Reading an antibody interface on a BppU N-terminal domain-containing protein

The target is a BppU N-terminal domain-containing protein from an Acidobacteriota bacterium.

Target sequence: MPAGIYNFTCDQGATFERVIEITNYDDSIVDLSGKTGRMQVRKDIESASALIELTTENNRMTFDSNAGSITLLISAADTAALQFSGIYDLEVVSSDGTVDRVLQGIFDLDENVTT

Starting antibody, heavy-chain and light-chain variable domains, each numbered sequentially: VH: EVQLQESGPSLVKPSQTLSLTCSVTGDSIKGEAWSWIRKFPGNKLEYMGYIFETGFKSYHPSLKSRISITRDTSKNQHYLQLSSVTTEDTATYYCANFSLKYWGEGTLVTVSA VL: DIVLTQSPATLSVTPGDSVSLSCRASQSVQNDVHWYQQKSHESPRLLIKYASDSTSGIPSRFSGSGSGTDFTLSINSVETEDFGMYFCQQSLLLPTTFGGGTKLEIK

Modelled complex:
Amino acid sequence: MPAGIYNFTCDQGATFERVIEITNYDDSIVDLSGKTGRMQVRKDIESASALIELTTENNRMTFDSNAGSITLLISAADTAALQFSGIYDLEVVSSDGTVDRVLQGIFDLDENVTT
Amino acid sequence: EVQLQESGPSLVKPSQTLSLTCSVTGDSIKGEAWSWIRKFPGNKLEYMGYIFETGFKSYHPSLKSRISITRDTSKNQHYLQLSSVTTEDTATYYCANFSLKYWGEGTLVTVSA
Amino acid sequence: DIVLTQSPATLSVTPGDSVSLSCRASQSVQNDVHWYQQKSHESPRLLIKYASDSTSGIPSRFSGSGSGTDFTLSINSVETEDFGMYFCQQSLLLPTTFGGGTKLEIK
């Protein structure tokens, strides 16, 4: 399945929290049970390292399997340390190793004007 | 703080190409995307598209055959070209950052014979 | 394209009144709706992002609510500088779209 296109905006220095509701093309709830997730934000597709990584293992991504939703969380300290906007994809990995890319787009970083 | 300013001709003849420049100053975030928006007579806003630092672009589907957004990073400028214009393209054109937090002052472009 | 329908088209009020401006989406946009003010001869100004999140430098009399398809911008005790156009914008699905606007004018 092709990934959906969605663009995030993150305010530098503020807590970033977004809840994403994911449904199948037939509007049924996506089964996230027993699956893991990862989202990498990179400066561009050629970058060797991520600007930041959100995973179900690093407290930056949480699945709610009953709701079919994914919560993304980056602390204020971590958003304050970001210096670049980037591109991202978000992958859901099944226990059998199947990788589904469910979202992709821009991760836009806005500078806080108030110091 | 980011400041944006549009420049270009205020009058364009039908069938010609509308060309505008956005000059950006004060930007401290790297890798930003920059947007073009237009406001028609009657207060209708239309998001036209954006360009990201790597040259990646996205255009409104209705404009895709006629629009080009480009940039020159050495001049800190971004450009809008809209080909084959008609009187329906008469509007105030704005450049803005991606989140639409920072906007230029806008420039009225009239398409008239 | 997702259509955003704003109502009313024009709202005439006296300074000091409290008002609500409506934005309805043609399909669910979750909470990805943003509100802008545009006064005469000025560029749009971001007021509220993600339905209800405040923006730095915006007076607290502006607030937003809603999710899914129905969104509201509320102005508590309108001031004379608040008259102008108000637009909603959705950013969930491409192409991103704006509502047709509500004109807030003095009665």

Every structure and every binding outcome discussed here is computed; nothing has been measured.

1. Take two neighbours in the heavy-chain CDR-H2 loop, Gly55 and Phe56, neither with a steady target contact. Does the double swap G55R plus F56Y push affinity up or down? Up, the prediction says, and plainly. Arg55 now forms salt bridges with the target's Asp44 and Glu46, while Tyr56 hydrogen-bonds to Asp44 and the backbone of Ile45 and packs against Ile87. Positive charge probably suits this acidic patch, though the pair can't be separated. Both swaps enter the template.

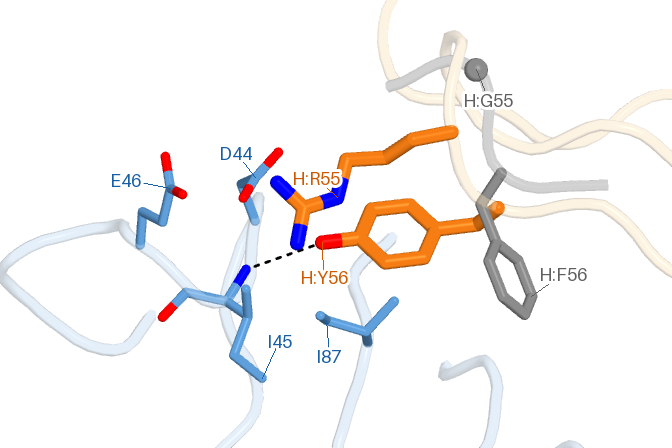
Heavy-chain G55R and F56Y, old side chains gray and new ones orange, with target residues Asp44, Ile45, Glu46 and Ile87 in blue. The close-ups each come from a single predicted structure, whose polar contacts are dashed; the discussion ignores those that don't recur across predictions.

2. Now swap heavy-chain G31I in CDR-H1 together with light-chain L94M in CDR-L3. Would this mutant bind less well than the template? Yes, far less well, by prediction. Gly31 had shared a backbone-to-backbone hydrogen bond with the target's Ser85, and Ile31 has no steady contact. Leu94 had packed on target Ile5, whereas Met94 only grazes Asn7. Bulk at position 31 may disturb the close backbone pairing, but either swap could be to blame. The template stands.

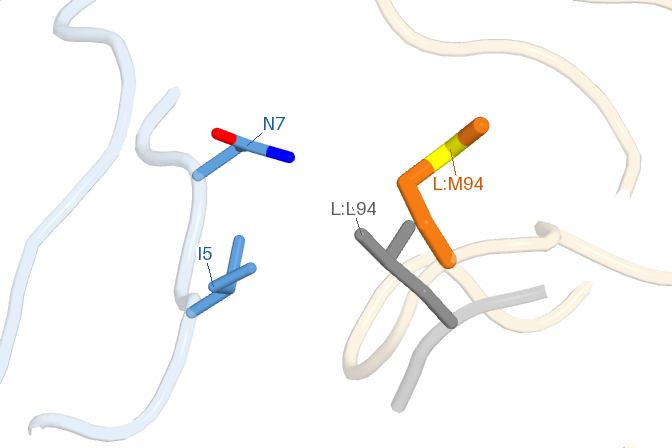
Light-chain L94M beside target residues Ile5 and Asn7.

3. Heavy-chain Ala33, also in CDR-H1, makes no steady contact. If we built the A33V mutant, would it beat the template? Most likely yes, and plainly, according to the model. Val33 lightly touches the target's Ser85, Ile106 and Asp108, although heavy-chain Ser99 gives up its packing on Thr9. A little more greasy surface near Ile106 is a plausible reason. Val33 joins the template.

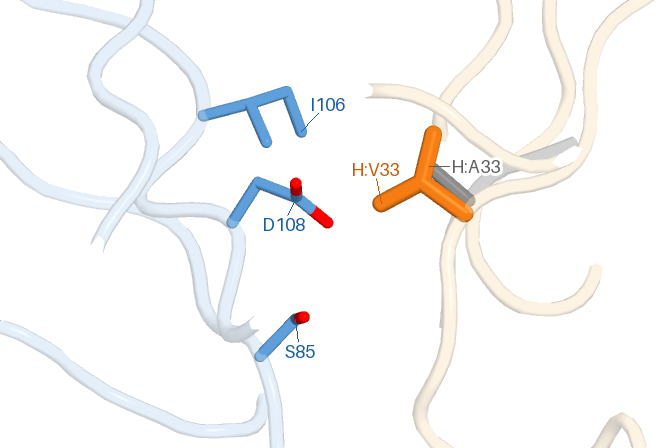
Heavy-chain A33V with target residues Ser85, Ile106 and Asp108.

4. At the start of CDR-H1, heavy-chain Asp27 sits near the target's Glu111, negative beside negative. A colleague thinks D27I binds more poorly than the template; is that so? No, predicted binding is comparable. Ile27 removes the like charge and makes only a faint contact with Glu111. One might have hoped for a gain from that, and the contacts don't show why none appears. The template keeps Asp27.

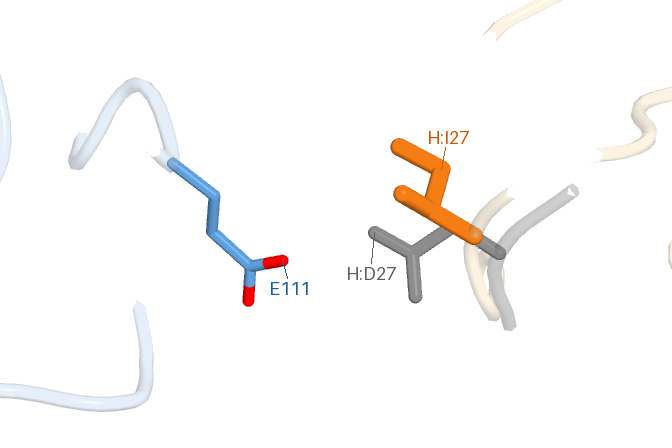
Heavy-chain D27I near target residue Glu111.

5. Three swaps at once: heavy-chain R55N in CDR-H2, heavy-chain S99T in CDR-H3, and light-chain L94F in CDR-L3. Up or down? Down, and a long way, in the prediction. Asn55 loses the salt bridges to the target's Asp44 and Glu46. Thr99 trades a hydrogen bond with Asp110 for packing on Thr9. Phe94 still packs on Ile5 and adds a backbone pairing there. The whole pose shifts too, so no single swap can be blamed, though losing Arg55's charge is a reasonable suspect. The template is unchanged.

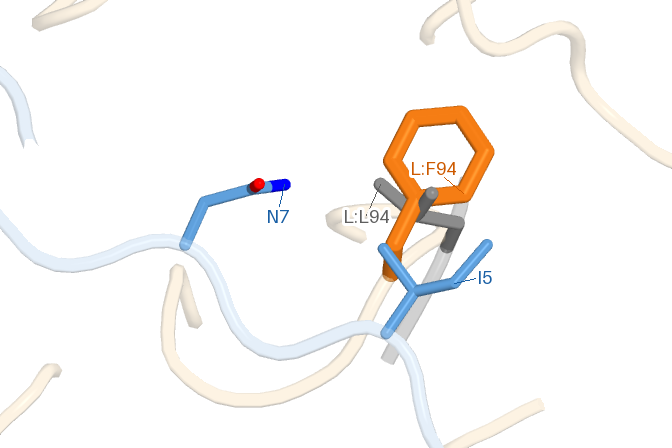
Light-chain L94F with target residues Ile5 and Asn7.

6. Consider heavy-chain D27Y in CDR-H1 with F52W and Y56K in CDR-H2. Would this mutant bind less well than the template? Yes, much less well, as modelled. In the template, Phe52 packs on the target's Ser85, Gly86, Ile87 and Ile106, and Tyr56 contacts Asp44, Ile45 and Ile87. The mutant's placement is too uncertain to read new contacts. Lysine gives up Tyr56's aromatic ring, which may matter, but the three swaps stay tangled. None is kept.

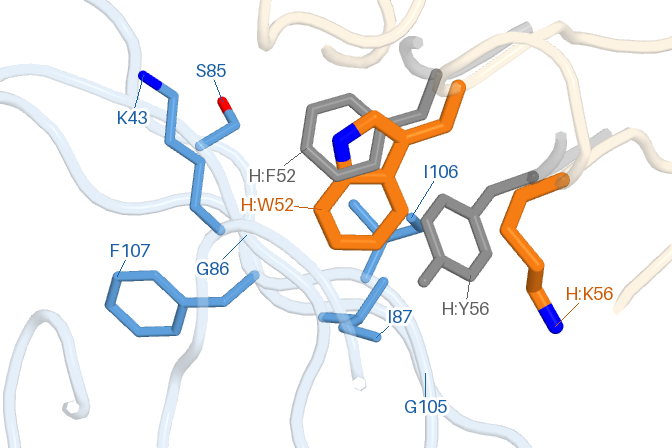
Heavy-chain F52W and Y56K, laid onto the earlier design's pose, with target residues including Ser85, Gly86, Ile87 and Ile106.

7. Stay in CDR-H2 and shrink two aromatics, heavy-chain Y50L and F52V. Assuming this mutant were built, would it win? Probably not; it is predicted to fall far short. Tyr50 had packed on the target's Ile106, and Phe52 on Ser85, Gly86, Ile87 and Ile106. No dependable pose replaces them. Both new side chains are greasy, so lost size or aromaticity is the likelier problem, shared between them in unknown parts. The template holds.

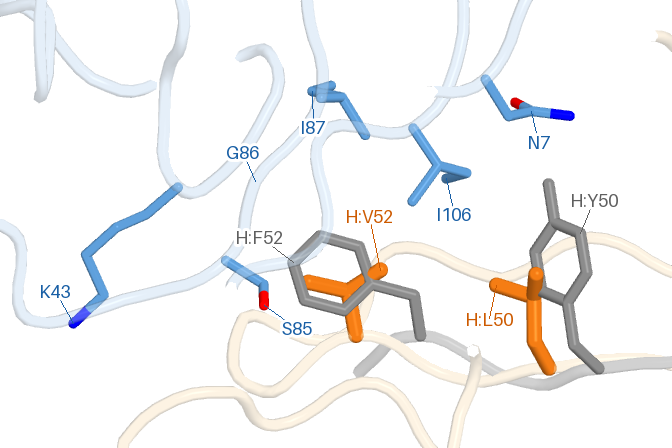
Heavy-chain Y50L and F52V with target residues including Asn7, Gly86, Ile87 and Ile106.

8. Next, heavy-chain S99K in CDR-H3 with light-chain Q30Y in CDR-L1 and Y50E in CDR-L2. My colleague expects poorer binding than the template. Right? Yes, much poorer, by prediction. The old residues had served the target's Asp110, Glu21 and Arg18 respectively, and the model can't place the new ones reliably. By charge alone, lysine near Asp110 and glutamate near Arg18 look sensible, so the contacts don't tell us which swap hurts. The template stays.

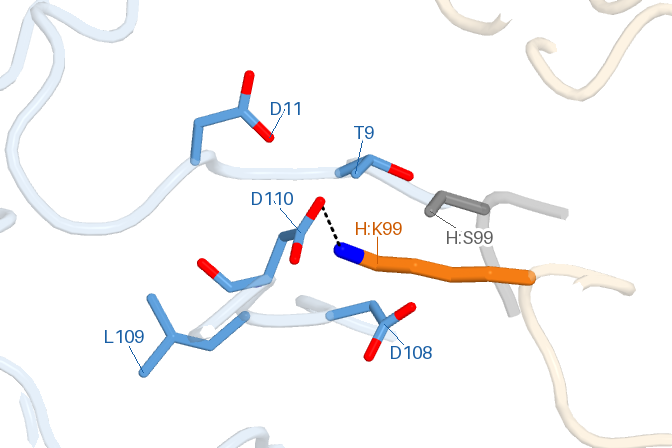
Heavy-chain S99K with target residues Thr9, Asp11, Asp108, Leu109 and Asp110.

9. Here is a cleaner test, heavy-chain Y50T alone in CDR-H2. Does affinity go up or down? Down, the model says, and by a large margin. Tyr50 packs on the target's Ile106; with threonine, no pose can be trusted. Threonine is small and has no ring, so it probably can't fill the same space. With nothing else changed, the predicted loss belongs to this swap, and Tyr50 remains.

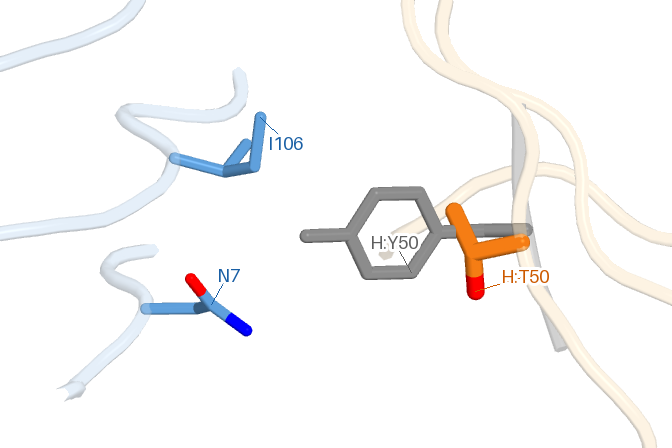
Heavy-chain Y50T, laid onto the earlier design's pose, with target residues Asn7 and Ile106.

10. Heavy-chain Ser28 in CDR-H1 currently has no steady contact. Would the S28L mutant bind less well than the template? No, about as well, by prediction. Leu28 finds no steady partner either. Nearby, Gly31 and Glu32 lose their hydrogen bonds to the target's Ser85, while Ser99 regains packing on Thr9. Those changes may roughly cancel, but the contacts don't settle it. Ser28 stays for now.

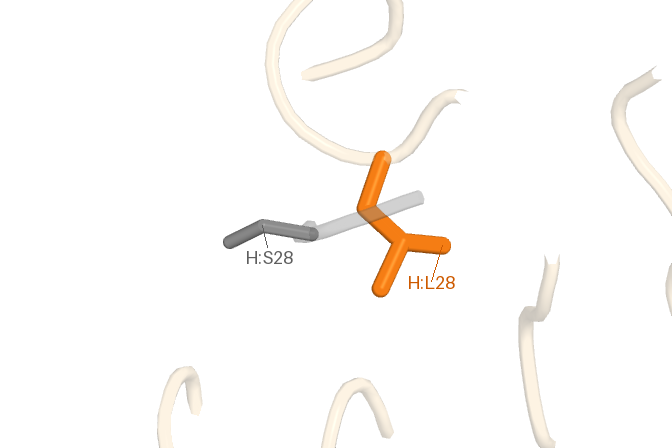
Heavy-chain S28L, with no target residue close enough to be drawn.

11. On the light chain, swap Y50D alone in CDR-L2. If it were built, would it beat the template? Probably not; it is predicted to bind plainly worse. Tyr50 hydrogen-bonds to the target's Arg18 and packs on it. Asp50 has the charge to attract Arg18 yet makes no steady contact, perhaps because it is so much smaller. Light-chain Asp32 also stops packing on Tyr6. Tyr50 is retained.

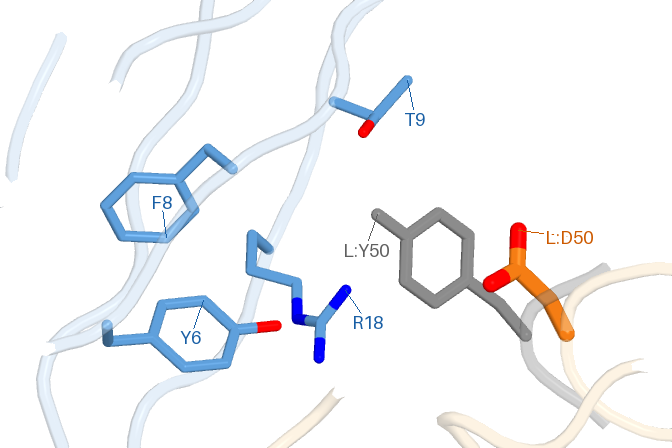
Light-chain Y50D with target residues Tyr6, Phe8, Thr9 and Arg18.

12. Three heavy-chain swaps now: G31T in CDR-H1, with S99T and Y102N in CDR-H3. Is my colleague right that this mutant binds more poorly than the template? Yes, far more poorly, in the prediction. Thr31 loses the backbone pairing with the target's Ser85, Thr99 exchanges its Asp110 hydrogen bond for packing on Thr9, and Asn102 drops a faint touch on Val113. Losing polar contacts may contribute, but the swaps can't be ranked. The template is untouched.

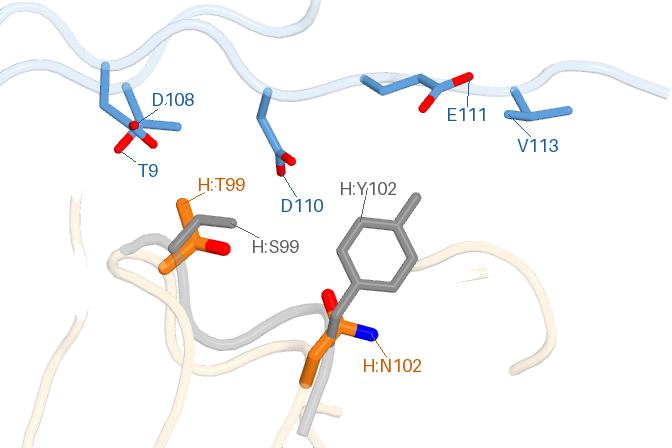
Heavy-chain S99T and Y102N with target residues including Thr9, Asp108, Asp110 and Val113.

13. Phe52 in heavy-chain CDR-H2 gets its own test with F52H. Up or down? Down, and steeply, as computed. His52 still packs on the target's Gly86 and Ile106 and gains a hydrogen bond to the backbone of Lys43, but it loses Ser85 and Ile87. Histidine keeps a ring but is more polar, which probably suits this greasy surface less. Phe52 stays.

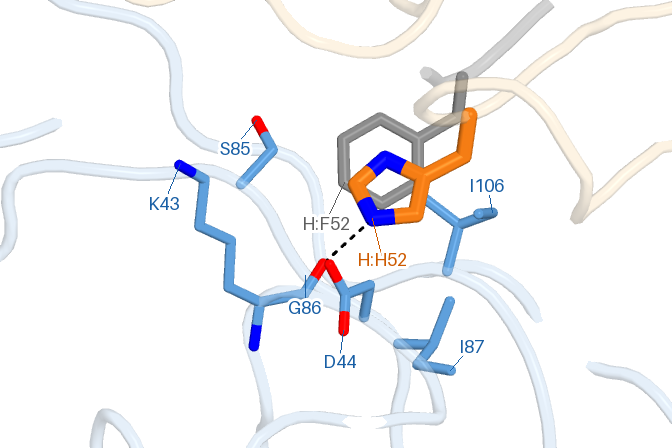
Heavy-chain F52H with target residues including Lys43, Ser85, Gly86, Ile87 and Ile106.

14. What if F52H comes with heavy-chain G31D and light-chain Y50Q? Would that mutant bind less well than the template? Yes, far less well, the prediction says. The template's contacts at these places reach the target's Ser85, the Gly86 to Ile87 stretch, Ile106 and Arg18, and the mutant has no pose firm enough to compare. Since F52H alone already looks costly, it may explain much of this; the other two remain unresolved. Nothing carries over.

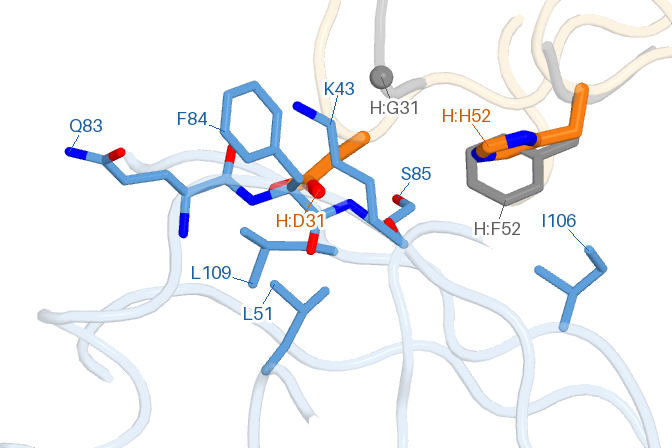
Heavy-chain G31D and F52H, laid onto the earlier design's pose, with target residues including Phe84, Ser85 and Ile106.

15. Try heavy-chain F52L with Y56F, both in CDR-H2. Suppose we built it; would it beat the template? Probably not; it is predicted to be plainly worse. Leu52 keeps the target's Gly86 and Ile106 but loses Ser85 and Ile87. Phe56 packs on Ile87, Gly105 and Ile106 but loses the hydrogen bonds to Asp44 and Ile45, as expected without tyrosine's hydroxyl. Either change could cost binding. The template remains.

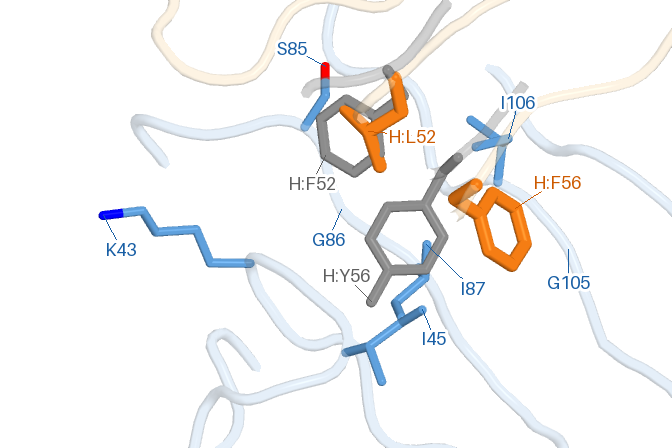
Heavy-chain F52L and Y56F with target residues including Ile45, Gly86, Ile87 and Ile106.

16. Now heavy-chain E32T in CDR-H1, F52T in CDR-H2 and K101N in CDR-H3. Does this mutant bind more poorly than the template, as my colleague claims? Yes, far more poorly, by prediction. Glu32 had hydrogen-bonded to the target's Ser85 while sitting near acidic Asp108 and Glu111; Lys101 had only brushed Asp110. The new pose is unreliable. Threonine lacks Phe52's greasy ring, a likely cost, though not an isolated one. The template persists.

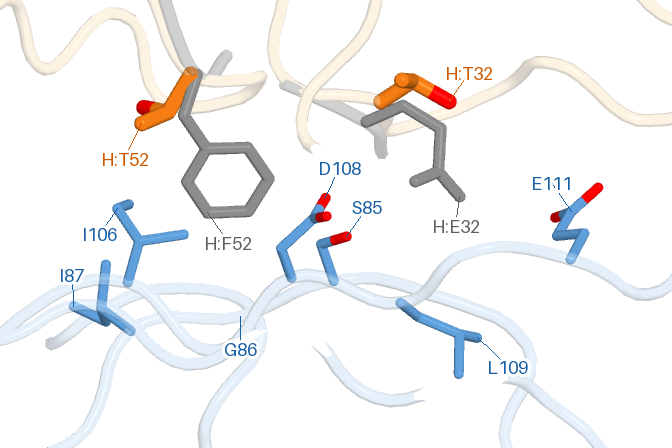
Heavy-chain E32T and F52T, laid onto the earlier design's pose, with target residues including Ser85, Ile87, Ile106 and Asp108.

17. Bring back heavy-chain S28L, adding G31N in CDR-H1 and F98L in CDR-H3. Up or down? Up, plainly, in the prediction. Leu28 lightly touches the target's Glu111. Asn31 gives up the backbone pairing with Ser85 but packs on Phe84. Leu98 keeps Asn7 and Asp108 while losing Ile106. Since S28L alone looked neutral, the gain probably needs one or both partners, or the combination. All three swaps enter the template.

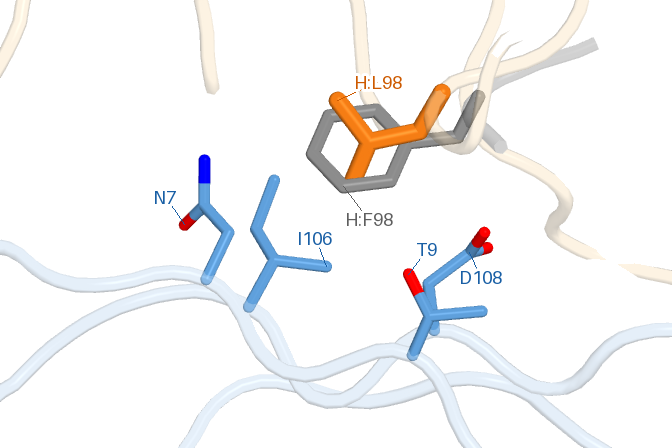
Heavy-chain F98L with target residues Asn7, Thr9, Ile106 and Asp108.

18. Heavy-chain Glu32, in CDR-H1, still sits near the target's Glu111, like charge beside like. Would the E32K mutant bind less well than the template? No, it is predicted to bind plainly better. Lys32 forms salt bridges with the target's Asp108 and Asp110 and hydrogen-bonds to the backbone of Leu109. Reversing the charge probably turns repulsion into attraction. Lys32 is carried forward.

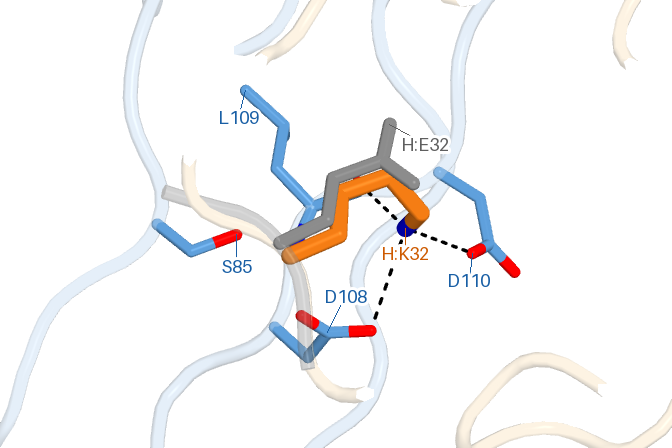
Heavy-chain E32K with target residues Ser85, Asp108, Leu109 and Asp110.

This last mutant is the best design overall, predicted to bind far better than the starting antibody. It combines heavy-chain S28L, G31N, E32K, A33V, G55R, F56Y and F98L.

Best design, heavy-chain and light-chain variable domains: VH: EVQLQESGPSLVKPSQTLSLTCSVTGDLIKNKVWSWIRKFPGNKLEYMGYIFETRYKSYHPSLKSRISITRDTSKNQHYLQLSSVTTEDTATYYCANLSLKYWGEGTLVTVSA VL: DIVLTQSPATLSVTPGDSVSLSCRASQSVQNDVHWYQQKSHESPRLLIKYASDSTSGIPSRFSGSGSGTDFTLSINSVETEDFGMYFCQQSLLLPTTFGGGTKLEIK

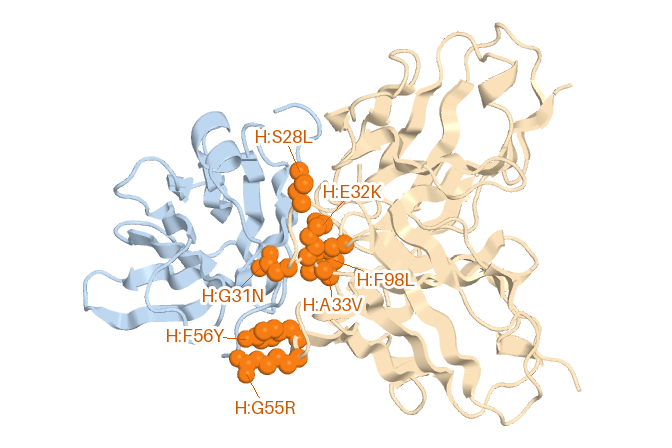
The whole final complex, target pale blue and binder pale orange, with side chains that differ from the start as orange spheres.

So what does this target want from a binder? The predictions favor positive charge facing its acidic patches. Lysine at heavy-chain 32 has the clearest support, since it was swapped alone; arginine at 55 arrived with Tyr56, and its one replacement, asparagine, failed in company.

They also favor large aromatics in CDR-H2. Keep heavy-chain Tyr50 against Ile106, and Phe52 against Ser85, Gly86, Ile87 and Ile106. Threonine at 50 and histidine at 52 each look very costly alone, and every other replacement tried there sat in a losing mutant. Tyr56 seems worth keeping, with less certainty.

In CDR-H1, valine at 33 adds useful greasy surface. Asparagine at 31 belongs to a winning combination, while isoleucine, threonine and aspartate there appeared only in losing ones. Position 28 tolerates leucine, and position 27 seems indifferent to isoleucine. In CDR-H3, keep Ser99 near Asp110; threonine and lysine there appeared only in losing company.

On the light chain, hold Tyr50 against Arg18: aspartate alone is predicted to hurt, despite its attractive charge. Asp32 and Lys49 form salt bridges with Arg18 and Asp11, and are sensible to leave alone, though neither was tested. Above all, avoid acidic side chains facing the target's acids, and small or polar replacements where an aromatic ring covers its greasy surface.